# Side-chain changes in a minibinder against a bacterial ACT domain

The site on this bacterial ACT domain-containing protein poses a mixed chemical problem. A binder must cover a largely nonpolar helix and an adjoining strand while accommodating the acidic side chains and exposed backbone around them. The starting design, a 94-residue minibinder, approaches with its first two helices.

Target sequence: IDPLLLGKVVTHGLAAAGRYLALRVILPDTPGGLASLLILVADAGANVIDVAHARTSPRLNMDEVEVHLQLATRGPEHATDVLARLAAAGYATSLMPDRWIE

Starting design: GDDDADEDDEEREFQRNFYEDVQAIAKYAEDALRRYARDGHGGHSDSGRERLRKLLNILKALYKILLQFPDDEEVRKLADYLEVLIEAFRAALA

Predicted structure:
Amino acid sequence: IDPLLLGKVVTHGLAAAGRYLALRVILPDTPGGLASLLILVADAGANVIDVAHARTSPRLNMDEVEVHLQLATRGPEHATDVLARLAAAGYATSLMPDRWIE
Amino acid sequence: GDDDADEDDEEREFQRNFYEDVQAIAKYAEDALRRYARDGHGGHSDSGRERLRKLLNILKALYKILLQFPDDEEVRKLADYLEVLIEAFRAALA
Repeated sequence: IDPLLLGKVVTHGLAAAGRYLALRVILPDTPGGLASLLILVADAGANVIDVAHARTSPRLNMDEVEVHLQLATRGPEHATDVLARLAAAGYATSLMPDRWIE
Repeated sequence: GDDDADEDDEEREFQRNFYEDVQAIAKYAEDALRRYARDGHGGHSDSGRERLRKLLNILKALYKILLQFPDDEEVRKLADYLEVLIEAFRAALA
């Protein structure tokens, strides 16, 4: 079994159950910024499936980095709570489009 | 020209901040592991284990990103540290 295919099957199952949350977060590029984000997500009870960051790009200005989080949650209500905690902490977040593209 | 140094400086700053984030997370995770072991795992073992699992997933994700950087002494030292810490988490969760 291809490990890449296995990971896609797991993500598909979480999404079908409403337990998959994919986020784009803009952070200051300062020491400890990513660490604070990940600890908050863990304290909110979400499982981090994957973390990716964009390298420096033309659209990122003012010492910013873009981080992509793939999270497993307990369900849509928990996902809403996670987003609320991120907003309360001052993080700029947006939902990443799923494979659901119109 | 001298303007090329600005792009290199931004890349180095990003990499150094990421290395500091890895160290901060690893220190936080190590402290959480020590608390878990010290508390004897009695009435808090299920929630403590879940916290360790969440931290383990974070450590593995950071390790994957770290290995995408050019292999140098700092990367190698951090990777070795994460490998030891990840194995310690796996042992505690076994």

All structures and outcomes here are computed predictions, not laboratory measurements. Each candidate is built on the incumbent, the best design so far, and compared with it.

## D21→Y

The D21→Y variant's predicted affinity for the target decreases. In helix 1 of the binder, D21 hydrogen-bonds to the backbone of target G32, G33, L34 and A35, where a helix begins. A carboxylate suits the exposed amide groups of such a helix end. Tyrosine probably cannot replace this cap, and the candidate has no reliably predicted binding mode.

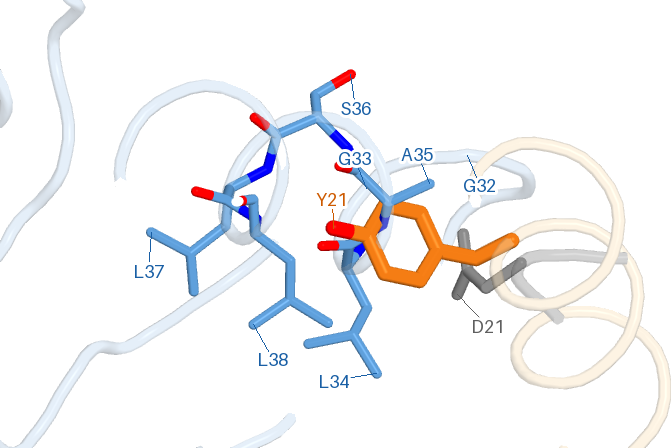
D21→Y overlaid on the earlier pose near target G32 to L38, with the old side chain gray, the new one orange and target residues blue. Dashes in these pictures mark polar contacts in a single prediction; a bond that most other predictions lack is treated as absent in the text.

## N57→V

For N57→V, binding is expected to fall. N57, in binder helix 2, only grazes target N47 and V48, yet with valine the complex cannot be placed with confidence. Such light contact does not explain the loss, although a polar group may suit this strand edge.

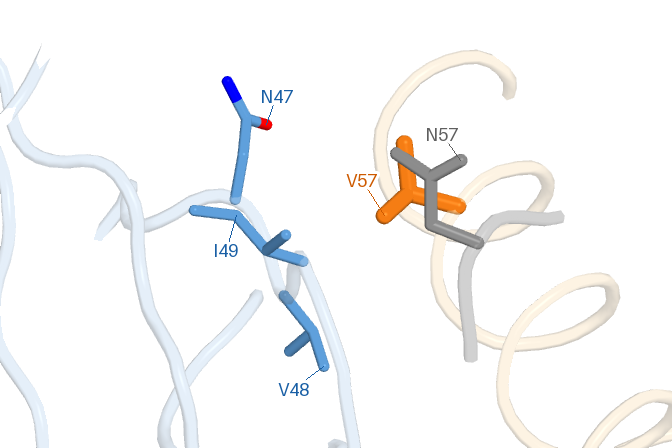
N57→V beside target N47, V48 and I49.

## E13→D

With E13→D, the binder's modelled hold on the target is essentially unchanged. E13 in helix 1 lies near the like charge of target D63, whereas the shorter aspartate makes no persistent contact. Any relief may be offset elsewhere, as binder N17 loses contact with target T30 and the D29 backbone, and binder A61 leaves target V51.

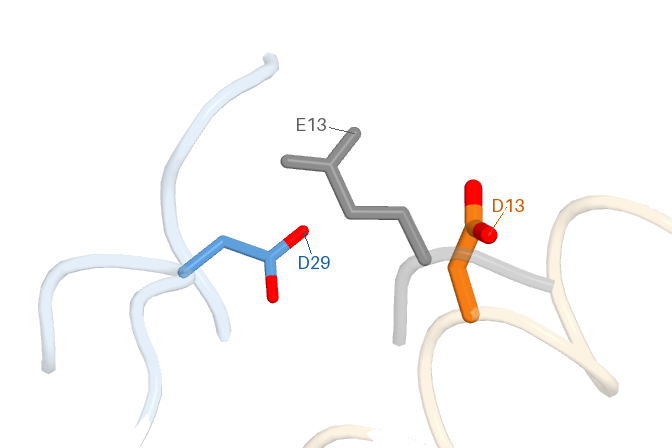
E13→D near target D29.

## K54→Y

The binder with K54→Y should bind about as avidly as the incumbent. K54 in helix 2 rests against target A42, G45, A46 and N47. Tyrosine gives up A46 but hydrogen-bonds to the G45 backbone, while binder A61 and L62 lose their packing on the target. These gains and losses appear to cancel.

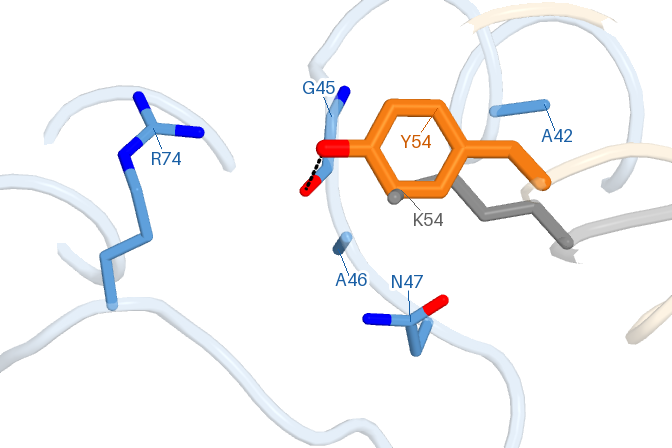
K54→Y with target A42, G45, A46, N47 and R74.

## E13→R

Under E13→R, computed affinity moves upward. Arginine replaces the acid near target D63, packs against target D29 and forms a salt bridge with it. Binder E10 also reaches target H53, although F14, N17 and A61 each lose some contact. Since aspartate brought no benefit, the likely advantage is a positive charge facing these acidic residues. This candidate becomes the incumbent.

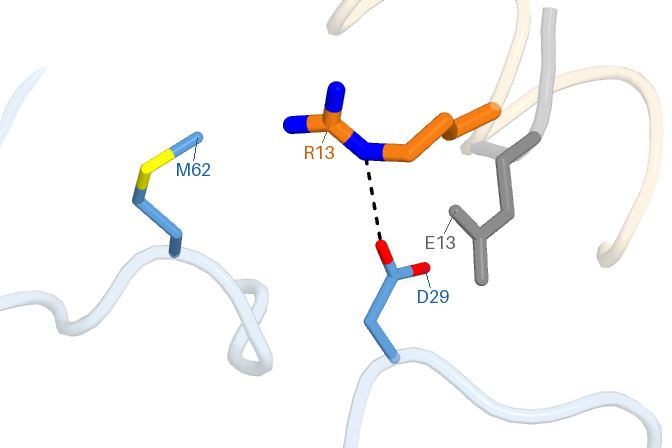
E13→R with target D29 and M62.

## I25→A

The next change is I25→A, and predicted affinity improves. I25 in helix 1 packs against target A35 and I39, while alanine only brushes A35. Binder E10 also loses its contact with target H53. The contacts do not account for the gain, but A25 is carried forward.

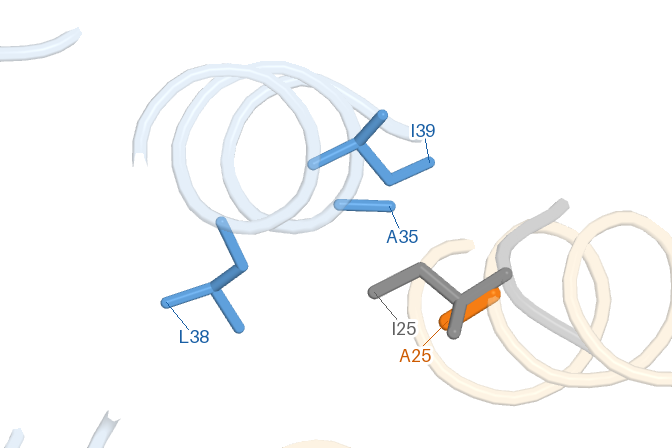
I25→A facing target A35, L38 and I39.

## K54→R

The K54→R variant's modelled affinity increases. Arginine keeps the lysine's packing on target A42, G45, A46 and N47 and adds a hydrogen bond to the A42 backbone. Its guanidinium group plausibly suits the exposed carbonyls where the target helix ends. Despite the loss of a salt bridge between binder E7 and target R55, this becomes the incumbent.

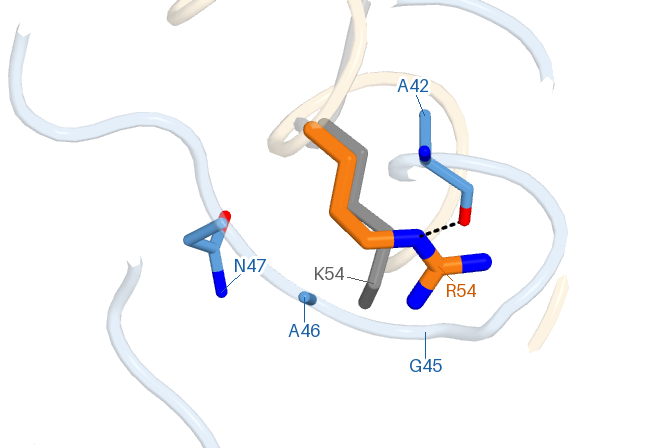
K54→R against target A42, G45, A46 and N47.

## E10→A

For E10→A, binding is expected to hold. Neither glutamate nor alanine at this helix 1 position maintains contact with the target, consistent with a peripheral role. The incumbent keeps E10.

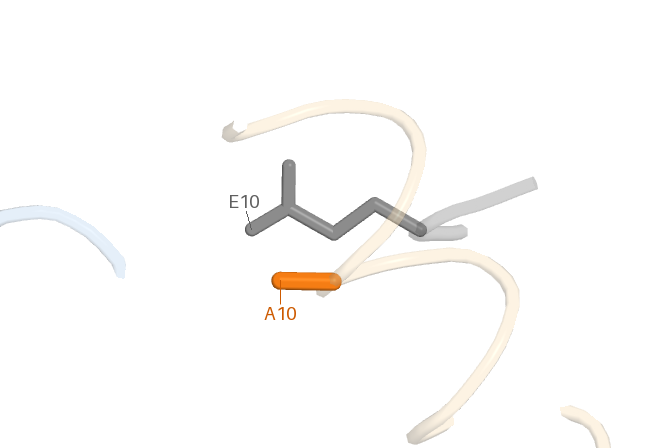
E10→A, with the old binder overlaid on the new pose and no target residue close enough to draw.

## F14→M

With F14→M, the predicted hold on the target stays about the same. F14 in helix 1 packs against target H53. The flexible methionine lies against target R55 and V65 instead, and binder F18 takes up contact with H53. This redistribution may compensate for the missing ring, but it is not adopted.

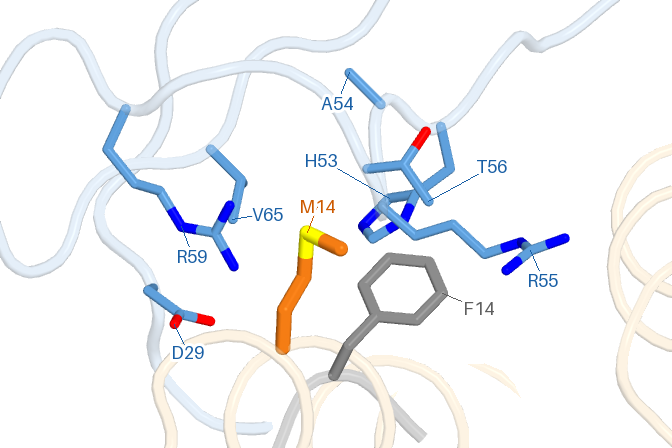
F14→M among target D29, H53, R55 and V65.

## A25→L

The binder with A25→L should bind roughly as well as the incumbent. Where alanine skims target A35, leucine reaches target L38 and I39, but binder L62 loses its own packing on L38. One nonpolar contact seems to replace another, and A25 stays.

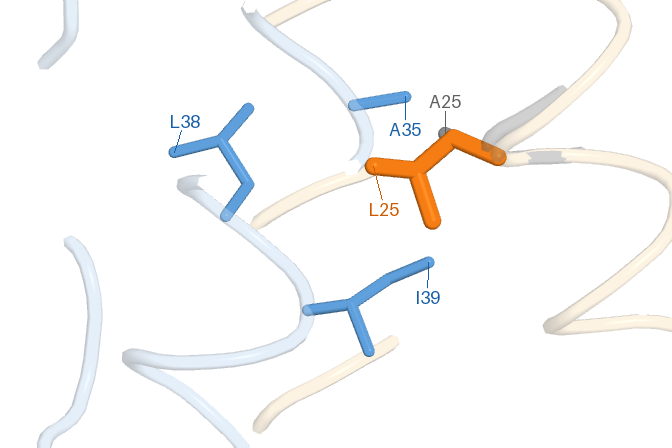
A25→L facing target A35, L38 and I39.

## N17→F

Under N17→F, computed affinity moves sharply downward. N17 in helix 1 hydrogen-bonds to target D29 and packs on T30 and P31. Phenylalanine touches target D29, T30 and V65, but loses P31 and cannot form the hydrogen bond. This loop apparently prefers a compact polar partner to a ring beside its carboxylate.

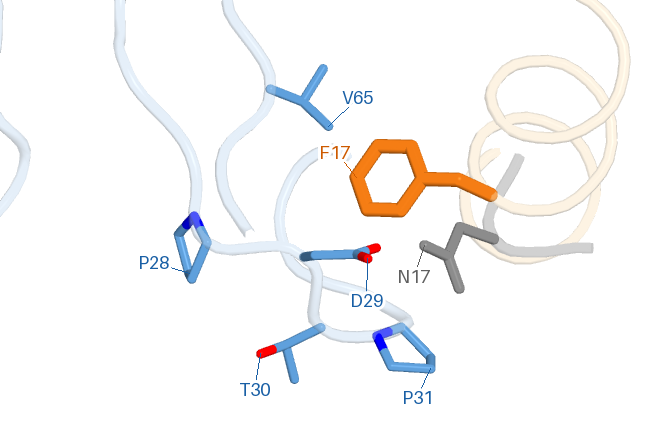
N17→F with the target loop from P28 to P31 and target V65.

## A25→I, A61→N and R90→E

With A25→I, A61→N and R90→E together, predicted affinity is maintained. I25 restores packing on target A35 and I39. In helix 2, A61 touches target V51, whereas N61 packs on D50 and V51 and hydrogen-bonds to the I49 and V51 backbone, as an amide can along a strand edge. Position 90 in helix 3 has no lasting target contact in either form, and binder L62 loses target L38. The individual effects cannot be separated, and none of the changes is kept.

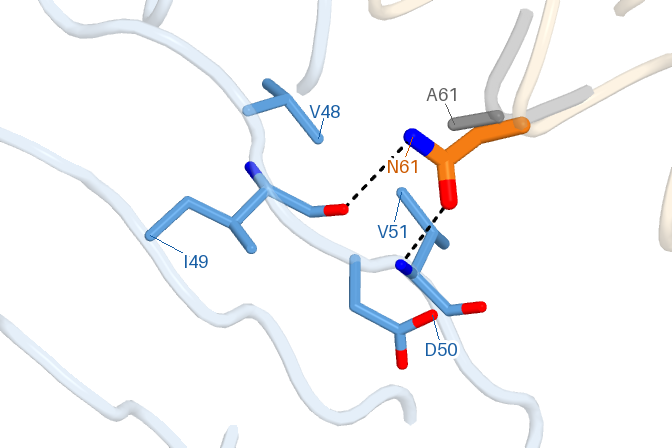
A61→N along target V48, I49, D50 and V51.

## D21→E, A25→V and R53→A

The predicted affinity of the variant with D21→E, A25→V and R53→A decreases greatly. E21 keeps the backbone hydrogen bonds to target G32 through A35, with its packing shifted from A35 to G33. V25 packs on target A35, and binder position 53 in helix 2 loses a marginal contact with target N47. The longer acid may strain the cap, but no change can be singled out.

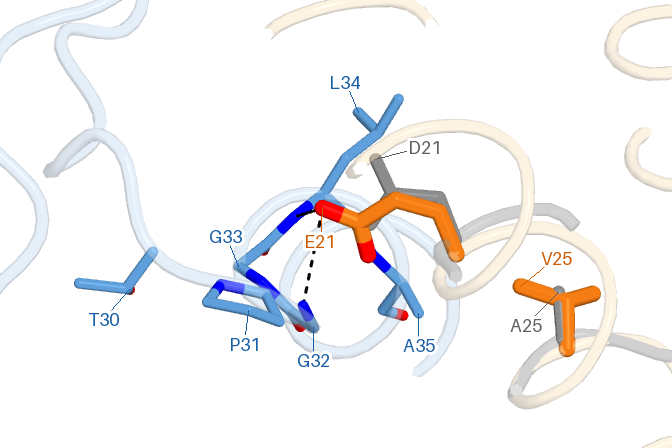
D21→E and A25→V beside target T30 to A35.

## R54→V

For R54→V, binding is expected to fall steeply. Valine retains packing on target A42 alone, losing the backbone hydrogen bond and the contacts with G45, A46 and N47. Lysine, tyrosine and arginine all extend across this turn, so reach is probably what valine lacks.

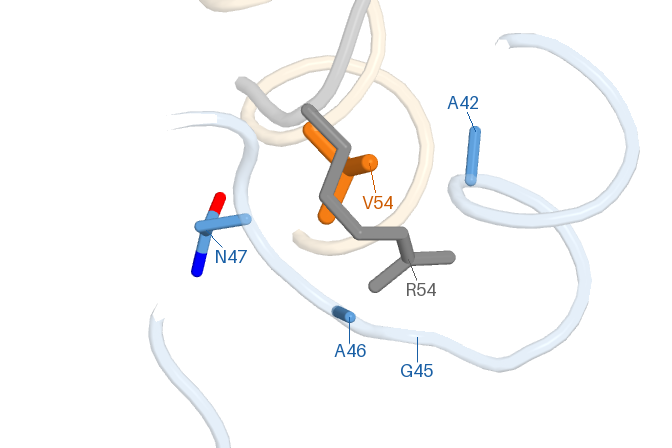
R54→V opposite target A42, G45, A46 and N47.

## K64→Y

With K64→Y, the modelled hold on the target loosens. K64 in helix 2 forms a salt bridge with target D50, while tyrosine finds no stable partner. A new hydrogen bond from binder E10 to the backbone of target T56 seems insufficient to replace the charge pair.

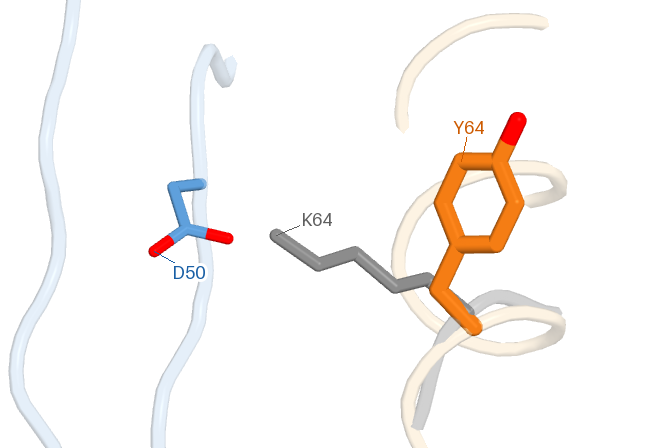
K64→Y near target D50.

## F18→H

The binder with F18→H should bind far less avidly than the incumbent. F18 in helix 1 packs against target L34, and with histidine no dependable pose emerges. The smaller, more polar ring is presumably a poor match for that hydrophobic surface.

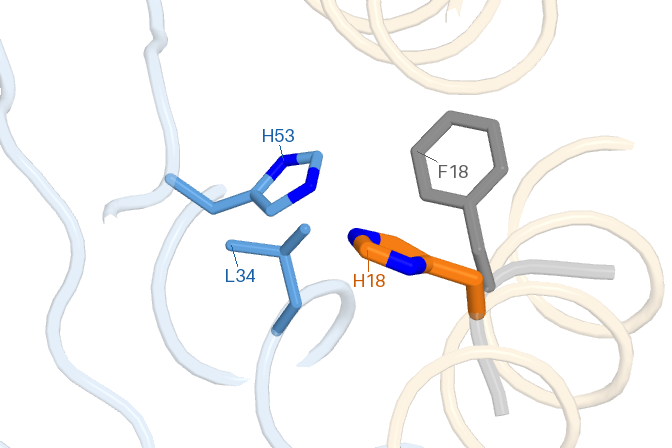
F18→H with target L34 and H53.

## E11→D

Under E11→D, computed affinity hardly moves. Both acids at this helix 1 position form a salt bridge with target R55, and binder F14 gains contact with target V65. The flexible arginine can probably accommodate either length. E11 is retained.

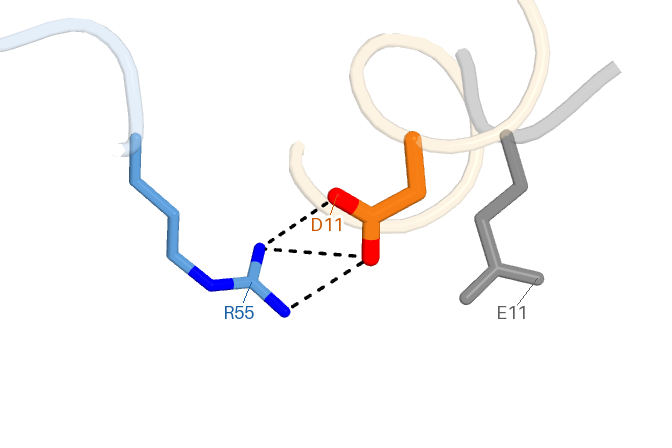
E11→D beside target R55.

## R51→I

The change is R51→I, and predicted affinity worsens greatly. Binder R51 in helix 2 makes only glancing contact with target D43, and isoleucine has no consistent contact. Binder R54 also loses its packing on target A46 and N47. R51 may supply favorable charge near D43 or help position R54, though its direct contact hardly explains so large a loss.

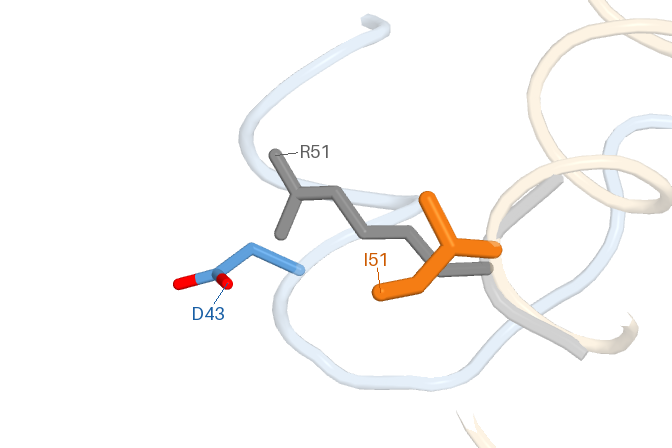
R51→I near target D43.

## E20→V, A24→I and E87→R

The modelled affinity of the variant with E20→V, A24→I and E87→R increases. In helix 1, V20 packs on target P31 as glutamate did, and I24 packs on target A35, which alanine scarcely reached. Position 87 in helix 3 makes no sustained target contact before or after. Better nonpolar coverage is a plausible cause, but no single change can be credited. All three are carried forward.

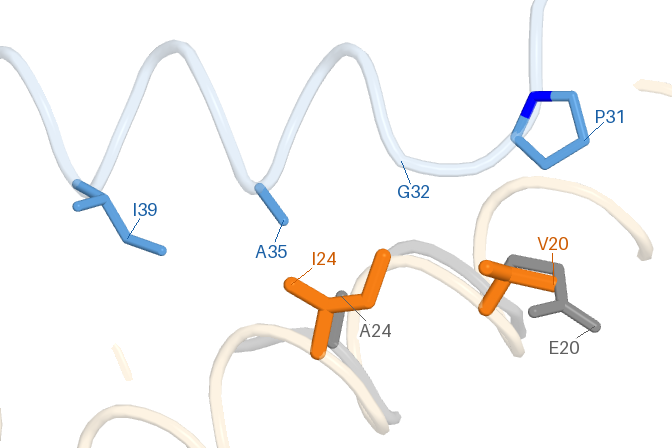
E20→V and A24→I with target P31, G32, A35 and I39.

## The resulting design

This last incumbent is the best design overall. It carries E13→R, E20→V, A24→I, I25→A, K54→R and E87→R, has a confidently modelled interface, and is predicted to bind far better than the starting design.

Final design: GDDDADEDDEERRFQRNFYVDVQIAAKYAEDALRRYARDGHGGHSDSGRERLRRLLNILKALYKILLQFPDDEEVRKLADYLEVLIRAFRAALA

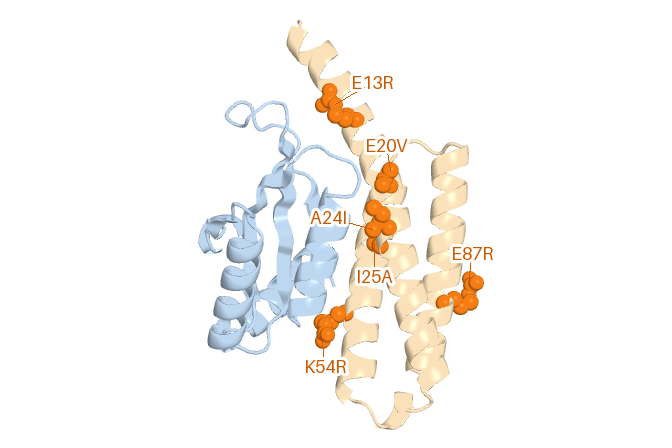
The whole final complex, with the target pale blue, the binder pale orange and side chains that differ from the start shown as orange spheres.

## What the target wants from a binder

The predictions favor polar anchors at both ends of the target helix. Binder D21 caps the backbone at its start, and a long side chain at binder position 54, preferably arginine, spans its far end. The target's acids favor complementary partners: binder R13 and N17 for D29, K64 for D50, and possibly R51 near D43. Binder N57, which hydrogen-bonds to target N47 in the final model, is also worth keeping.

Between these anchors, the predictions favor hydrophobic packing, notably binder F18 on target L34. Binder V20 and I24 cover target P31 and A35, although their benefit is seen only in combination with R87. Binder Y28, I58, L62 and I65 complete the surface against target L38, I39, V48 and V51, but remain untested. Binder positions 10, 11 and 14 tolerate the substitutions tried, and position 25 needs nothing larger than alanine.

The predictions argue against aromatic rings at binder positions 17, 21 and 64, histidine at 18, and branched nonpolar residues at 51, 54 and 57. Added contacts alone do not reliably raise computed affinity, so a change is best judged by what it displaces as well as by what it touches.